Biochemist: This site on an N-acetyltransferase domain-containing protein from the Terrabacteria group mixes greasy side chains with acids and arginines. How does a binder cover the former without stranding the latter?

The target: MSQAPPIRVEVDGSRQHLEDAARIWAEATAVRDRESEIAPLALSREVIRAALDASPRSLLLVALDESECALGFVAAVPRPASGGDAKPVELTHVGVDPAVWGGGVGSTLLRSTADALRAEGFSRAFLEVYEDNERAVGLYERLGWRPTGAVHPHPRSGRALRDFTLEL

The starting 63-residue minibinder: GASEEEKRKALERVKKLKERAKRGEDIFELAEEGYDILEKYFKDDPNLSRLLHKLFRFFFGPN

Computed backbone of the complex, before any changes:
């Protein structure tokens, strides 16, 4: 039996891991969707960069191994205040390198993200996930995320997308 | 930056790419083409972030 490697989660203020985040996200979504190719890396990078540029309060969190290799990331972007939520935030991107799925990286990353968002004064977090992604849904539920009740079809595939929320 | 007419034509081109994807053409090539169009015509437009998000979500799903 081998011991799980130590993981460090940090806010990546310099965005030195932005290219890694784009790669992880493109690879994770391809595995999720059973695709043999990945999303274009330039598009993936620019979508994440644009999310981070949307607000000075946007955060990029990265899970790193002992060699400072990125294992996972979260991009978090403030939403406009509404509906009684003074400082809502959306997790626009959540990705874990498929090679390390099942090793606790996602759980550690999401708990550290919630802590960082609380420290920034956000009141509630939101995310969207395919309802049929049972691994991710199970992880979010175990960490205290709850469905908002909103479900939307994906515009190309028709797969159900479910909104989740976490009180911070 | 691009004129409003150029932007309208660019969005129509992206819409056609989405239609081709629904018909089963290669989503990876079509997404890259859509990205190139949006970057070219919307690089200084405050809507670029929203347009890239919608493009990516259409081709590859959420987060």

Structural biologist: Every structure and outcome here is computed, so real binding may differ.

Biochemist: Is the first trial, D26E with Y35S in the binder, bad news for binding?

Structural biologist: Yes, predicted binding suffers. Position 26 moves clear of the target's like-charged Glu37, but Ser35 reaches only Leu43, where tyrosine also covered Ala42 and Glu46. Lost packing may be responsible, though the mutations are not separated.

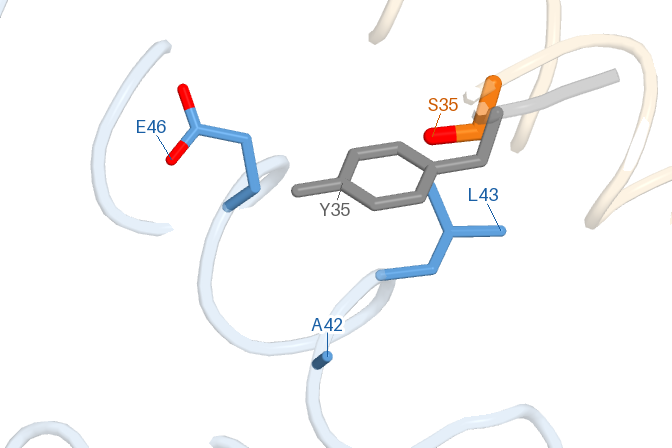
Y35S beside target Ala42, Leu43 and Glu46, with the old side chain gray, the new orange and the target's residues blue. Only one of the repeated predictions is pictured each time, with dashes for its possible hydrogen bonds; a bond that most other predictions lack is treated as absent in the text.

Biochemist: Would F58W be an upgrade?

Structural biologist: More of a wash, in the model. Tryptophan keeps phenylalanine's packing on target Pro155 and Arg156, though the backbone hydrogen bond to His154 goes. A larger ring seems tolerated; we keep phenylalanine.

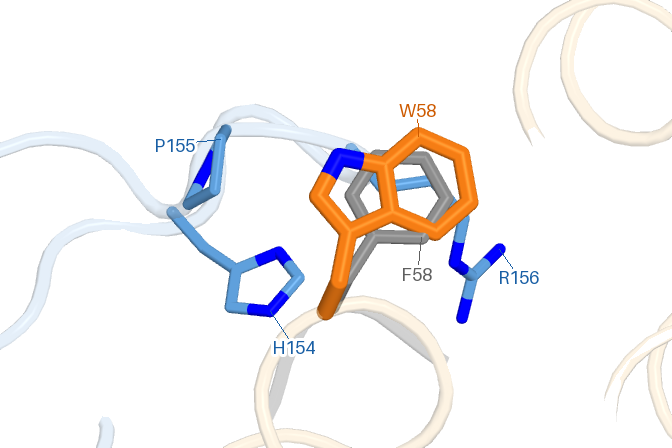
F58W with target His154, Pro155 and Arg156.

Biochemist: Does E39A strengthen, weaken or preserve binding?

Structural biologist: Preserves it, by this estimate. Alanine removes an acid from beside target Glu46 and makes no lasting contact itself. That repulsion apparently costs little, and the baseline stands.

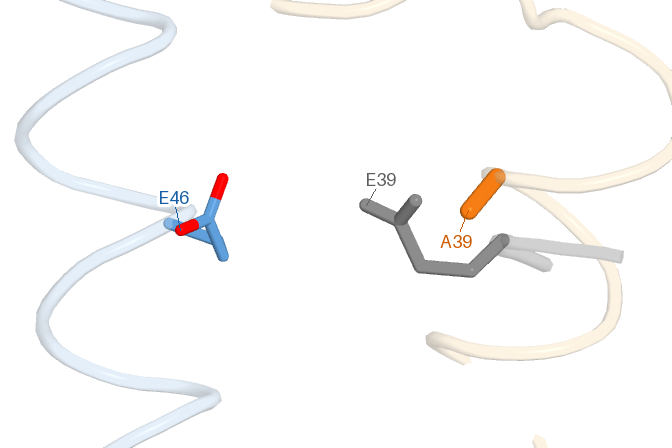
E39A near target Glu46.

Biochemist: Does K22H make the binder stick better?

Structural biologist: No, expected binding stays roughly where it was. Lysine in the first helix only grazes target Pro155 and Arg156. Histidine rests against Arg156 without evident benefit and is not kept.

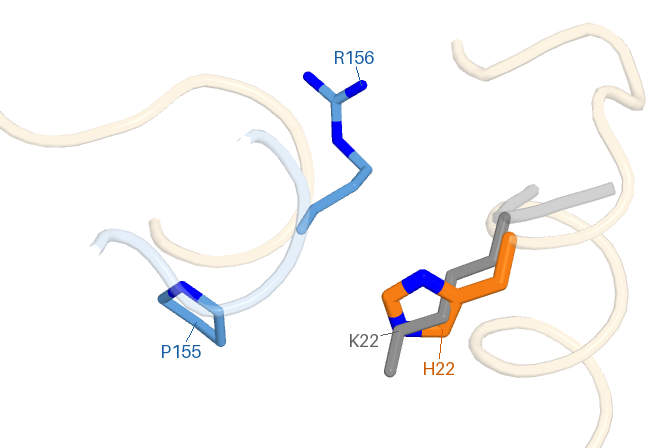
K22H with target Pro155 and Arg156.

Biochemist: Can F60L out-bind the baseline?

Structural biologist: Yes, by a large predicted margin. Phenylalanine, ending the third helix, lay on target Ala39 and Pro40; leucine turns to Trp25 and Leu43, keeping the backbone bond to Arg32. Binder Phe28 now reaches target Pro40 and Leu43, so the smaller side chain probably lets the nonpolar surfaces fit closer. This becomes the baseline.

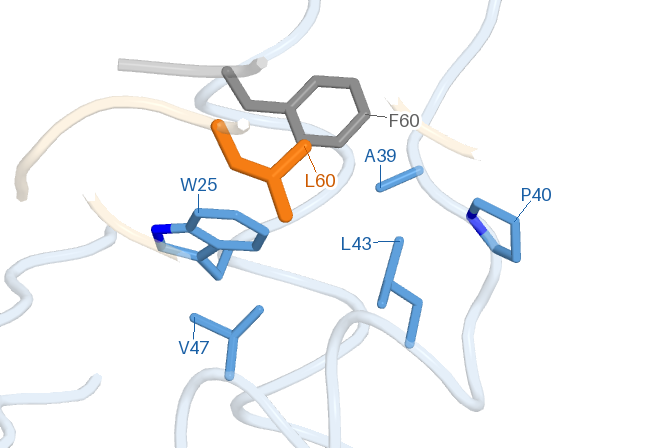
F60L among target Trp25, Ala39, Pro40, Leu43 and Val47.

Biochemist: Does F28Q retain, exceed or fall short of that binding?

Structural biologist: It falls short, as modelled. From the second helix, phenylalanine spans the target's Glu37 to Pro40 loop and Leu43. Glutamine touches only Ala39, suggesting this patch needs a broad nonpolar face.

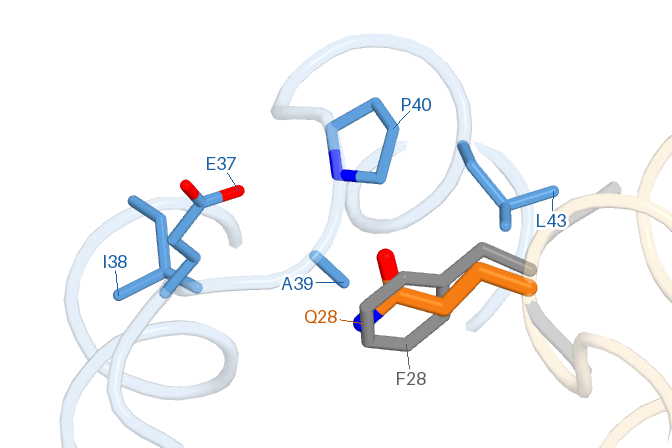
F28Q against target Glu37, Ile38, Ala39, Pro40 and Leu43.

Biochemist: Is L60K with N63T bad news?

Structural biologist: Yes, predicted binding suffers badly. Lys60 gains salt bridges to target Asp33 and Glu35, but leaves Leu43 and approaches the like-charged Arg32. At the binder's tip, Thr63 bonds to target Trp25 but gives up asparagine's hydrogen bonds to Thr92, Val94, Glu128 and Tyr140. Either mutation could be responsible.

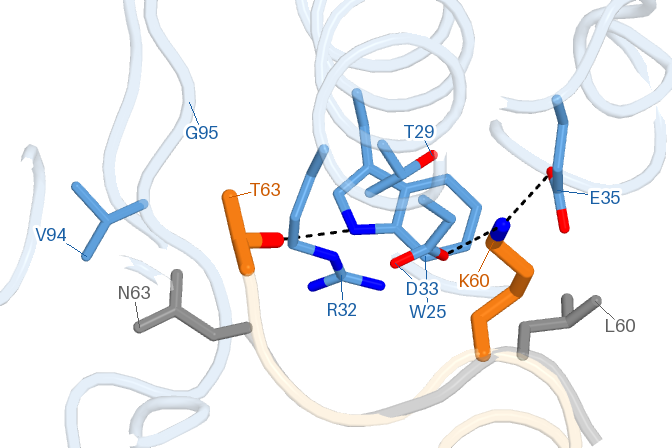
L60K and N63T with target Trp25, Thr29, Arg32, Asp33, Glu35 and Val94.

Biochemist: Suppose we swap in R57G. An upgrade?

Structural biologist: The prediction is a wash. The salt bridge to target Glu128 disappears while the backbone bond to His154 survives, so the side chain looks dispensable. The baseline is unchanged.

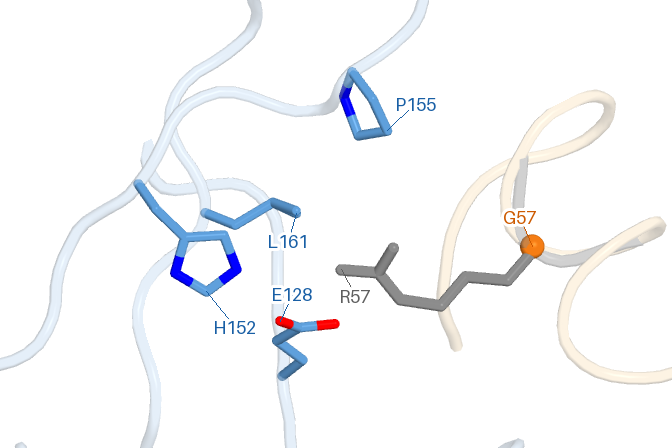
R57G near target Glu128, His152, Pro155 and Leu161.

Biochemist: What is your best estimate for F58L?

Structural biologist: It weakens predicted binding. Leucine still touches target Pro155, but loses the packing on Arg156 and the backbone bonds to His154 and Arg156. Since tryptophan is tolerated, a flat ring probably helps seat the binder on this loop.

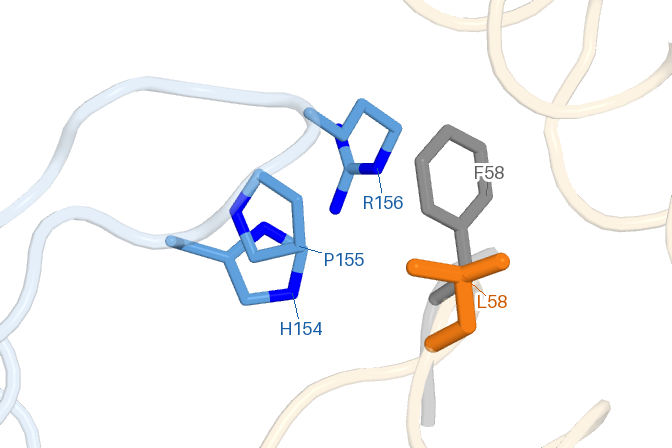
F58L with target His154, Pro155 and Arg156.

Biochemist: Does E39K with N63Q make it stick better?

Structural biologist: Yes, computed binding improves, and both carry forward. Position 39 has no lasting contact before or after. Gln63 keeps the bonds to target Thr92 and Tyr140, loses those to Val94 and Glu128, lies against Val94 and adds a backbone bond to Trp25. The longer amide may fit better, but neither mutation is isolated.

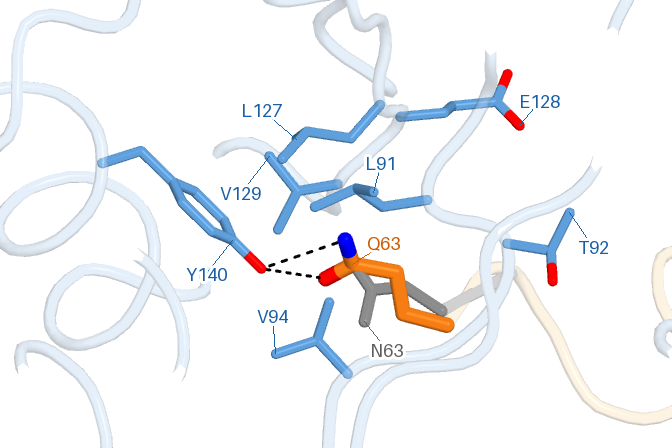
N63Q among target Thr92, Val94, Glu128, Val129 and Tyr140.

Biochemist: Can F56M out-bind this baseline?

Structural biologist: No, it is predicted to fall far short. Phenylalanine covers Leu43, Glu46, Val47 and Ala50 along a target helix. Methionine trades Glu46 and Ala50 for Trp25, while binder Phe28 and Ala31 lose target Leu43. The rigid ring may organize the surrounding packing.

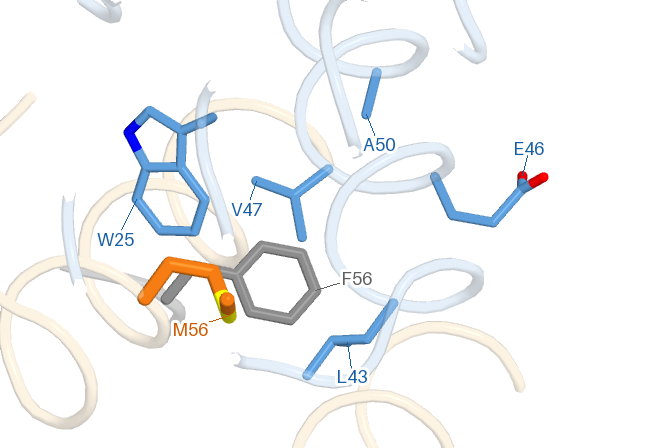
F56M with target Trp25, Leu43, Glu46, Val47 and Ala50.

Biochemist: Does F56M with F58Y retain, exceed or fall short of the baseline's binding?

Structural biologist: It falls short in the model. Met56 shifts as before, while Tyr58 preserves phenylalanine's contacts with target His154, Pro155 and Arg156. The loss is smaller than with F56M alone, so tyrosine may compensate partly, though those contacts do not show how.

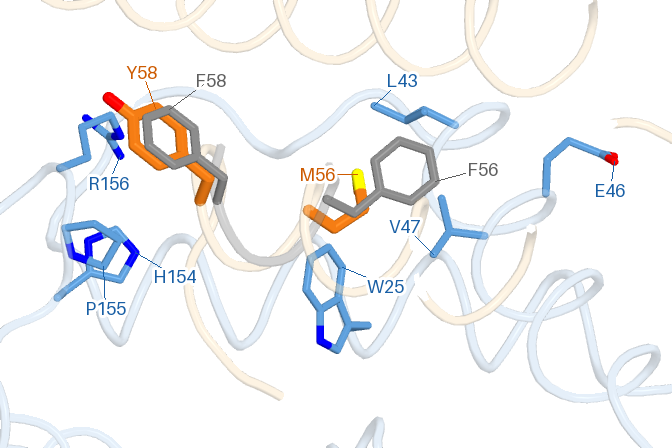
F56M and F58Y with target Trp25, Leu43, Val47, His154, Pro155 and Arg156.

Biochemist: Is Y35F with F56Y bad news?

Structural biologist: Yes, expected binding drops sharply. Phe35 still packs on target Glu46 but cannot hydrogen-bond to it. Tyr56 leaves target Leu43, Glu46 and Ala50 and bonds to Thr92 and His93. Its hydroxyl may draw the ring off the helix, though either mutation could contribute.

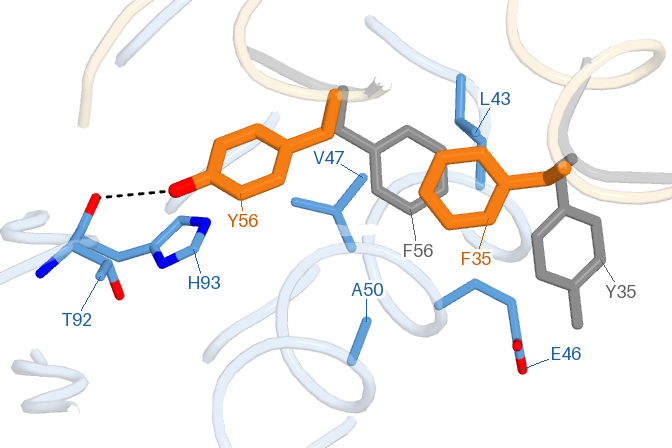
Y35F and F56Y with target Leu43, Glu46, Val47, Ala50, Thr92 and His93.

Biochemist: Would L52K be an upgrade?

Structural biologist: No, a predicted downgrade. Both side chains touch target Ala50, so the contacts leave this unexplained. Perhaps a charge is poorly suited to that nonpolar spot.

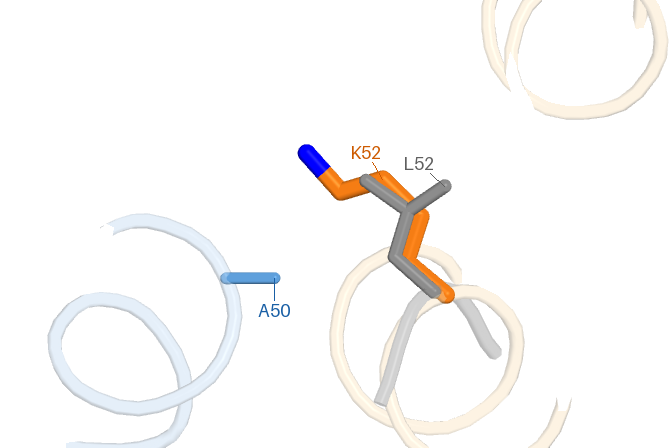
L52K beside target Ala50.

Biochemist: Does S49D strengthen, weaken or preserve binding?

Structural biologist: Strengthens it, by this estimate. Serine sat against target Asp53 and Ala54. Aspartate forms a salt bridge with target Arg49, which plausibly outweighs having the like-charged Asp53 nearby. It joins the baseline.

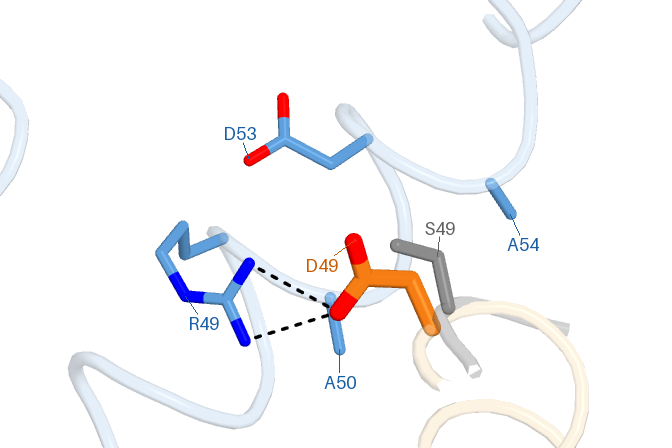
S49D with target Arg49, Ala50, Asp53 and Ala54.

Biochemist: Does R57L make the binder stick better?

Structural biologist: No, modelled binding is about the same, so arginine stays. Leucine loses the salt bridges to target Glu90 and Glu128 but keeps the backbone bond to His154. As with glycine, the ion pairing seems to add little.

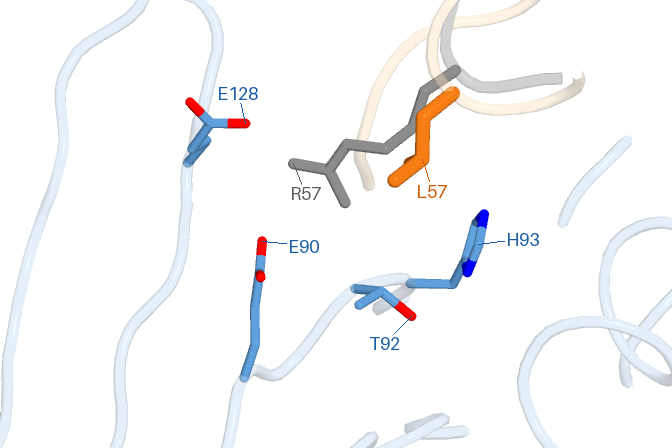
R57L near target Glu90, Thr92, His93 and Glu128.

Biochemist: Which design is best overall?

Structural biologist: The one carrying F60L, E39K, N63Q and S49D. It is predicted to bind far better than the start, with a confidently modelled interface.

Its sequence: GASEEEKRKALERVKKLKERAKRGEDIFELAEEGYDILKKYFKDDPNLDRLLHKLFRFFLGPQ

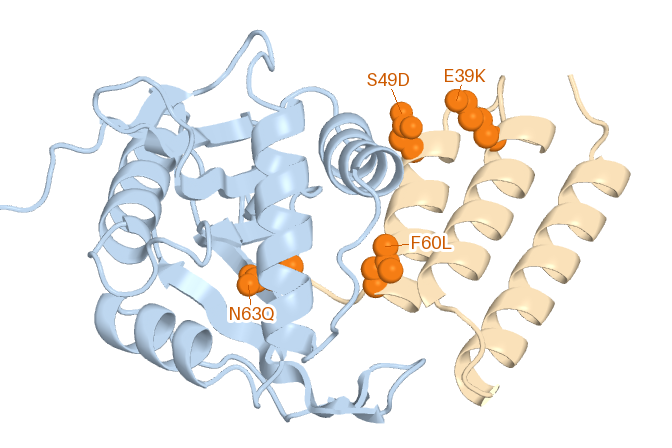
The final complex, target pale blue and binder pale orange, with side chains that differ from the start as orange spheres.

Biochemist: So what does this target want from a binder?

Structural biologist: The predictions favor a closely fitted nonpolar core: binder Phe28 over the target's Glu37 to Pro40 loop, Phe56 along the helix bearing Leu43 and Val47, Leu60 against Trp25 and Leu52 by Ala50. Binder position 58 suits an aromatic ring against target Pro155 and Arg156.

Around that core, they favor an acid at binder position 49 facing target Arg49. Less certainly, since these were changed alongside other positions, they favor Tyr35 by target Glu46 and Gln63 reaching target Tyr140. Binder positions 22 and 57 tolerate the substitutions tried.

They argue against glutamine at 28, lysine at 52, methionine at 56, leucine at 58 and the bulkier phenylalanine at 60. Extra salt bridges or hydrogen bonds are no assurance of better predicted binding when core packing is lost.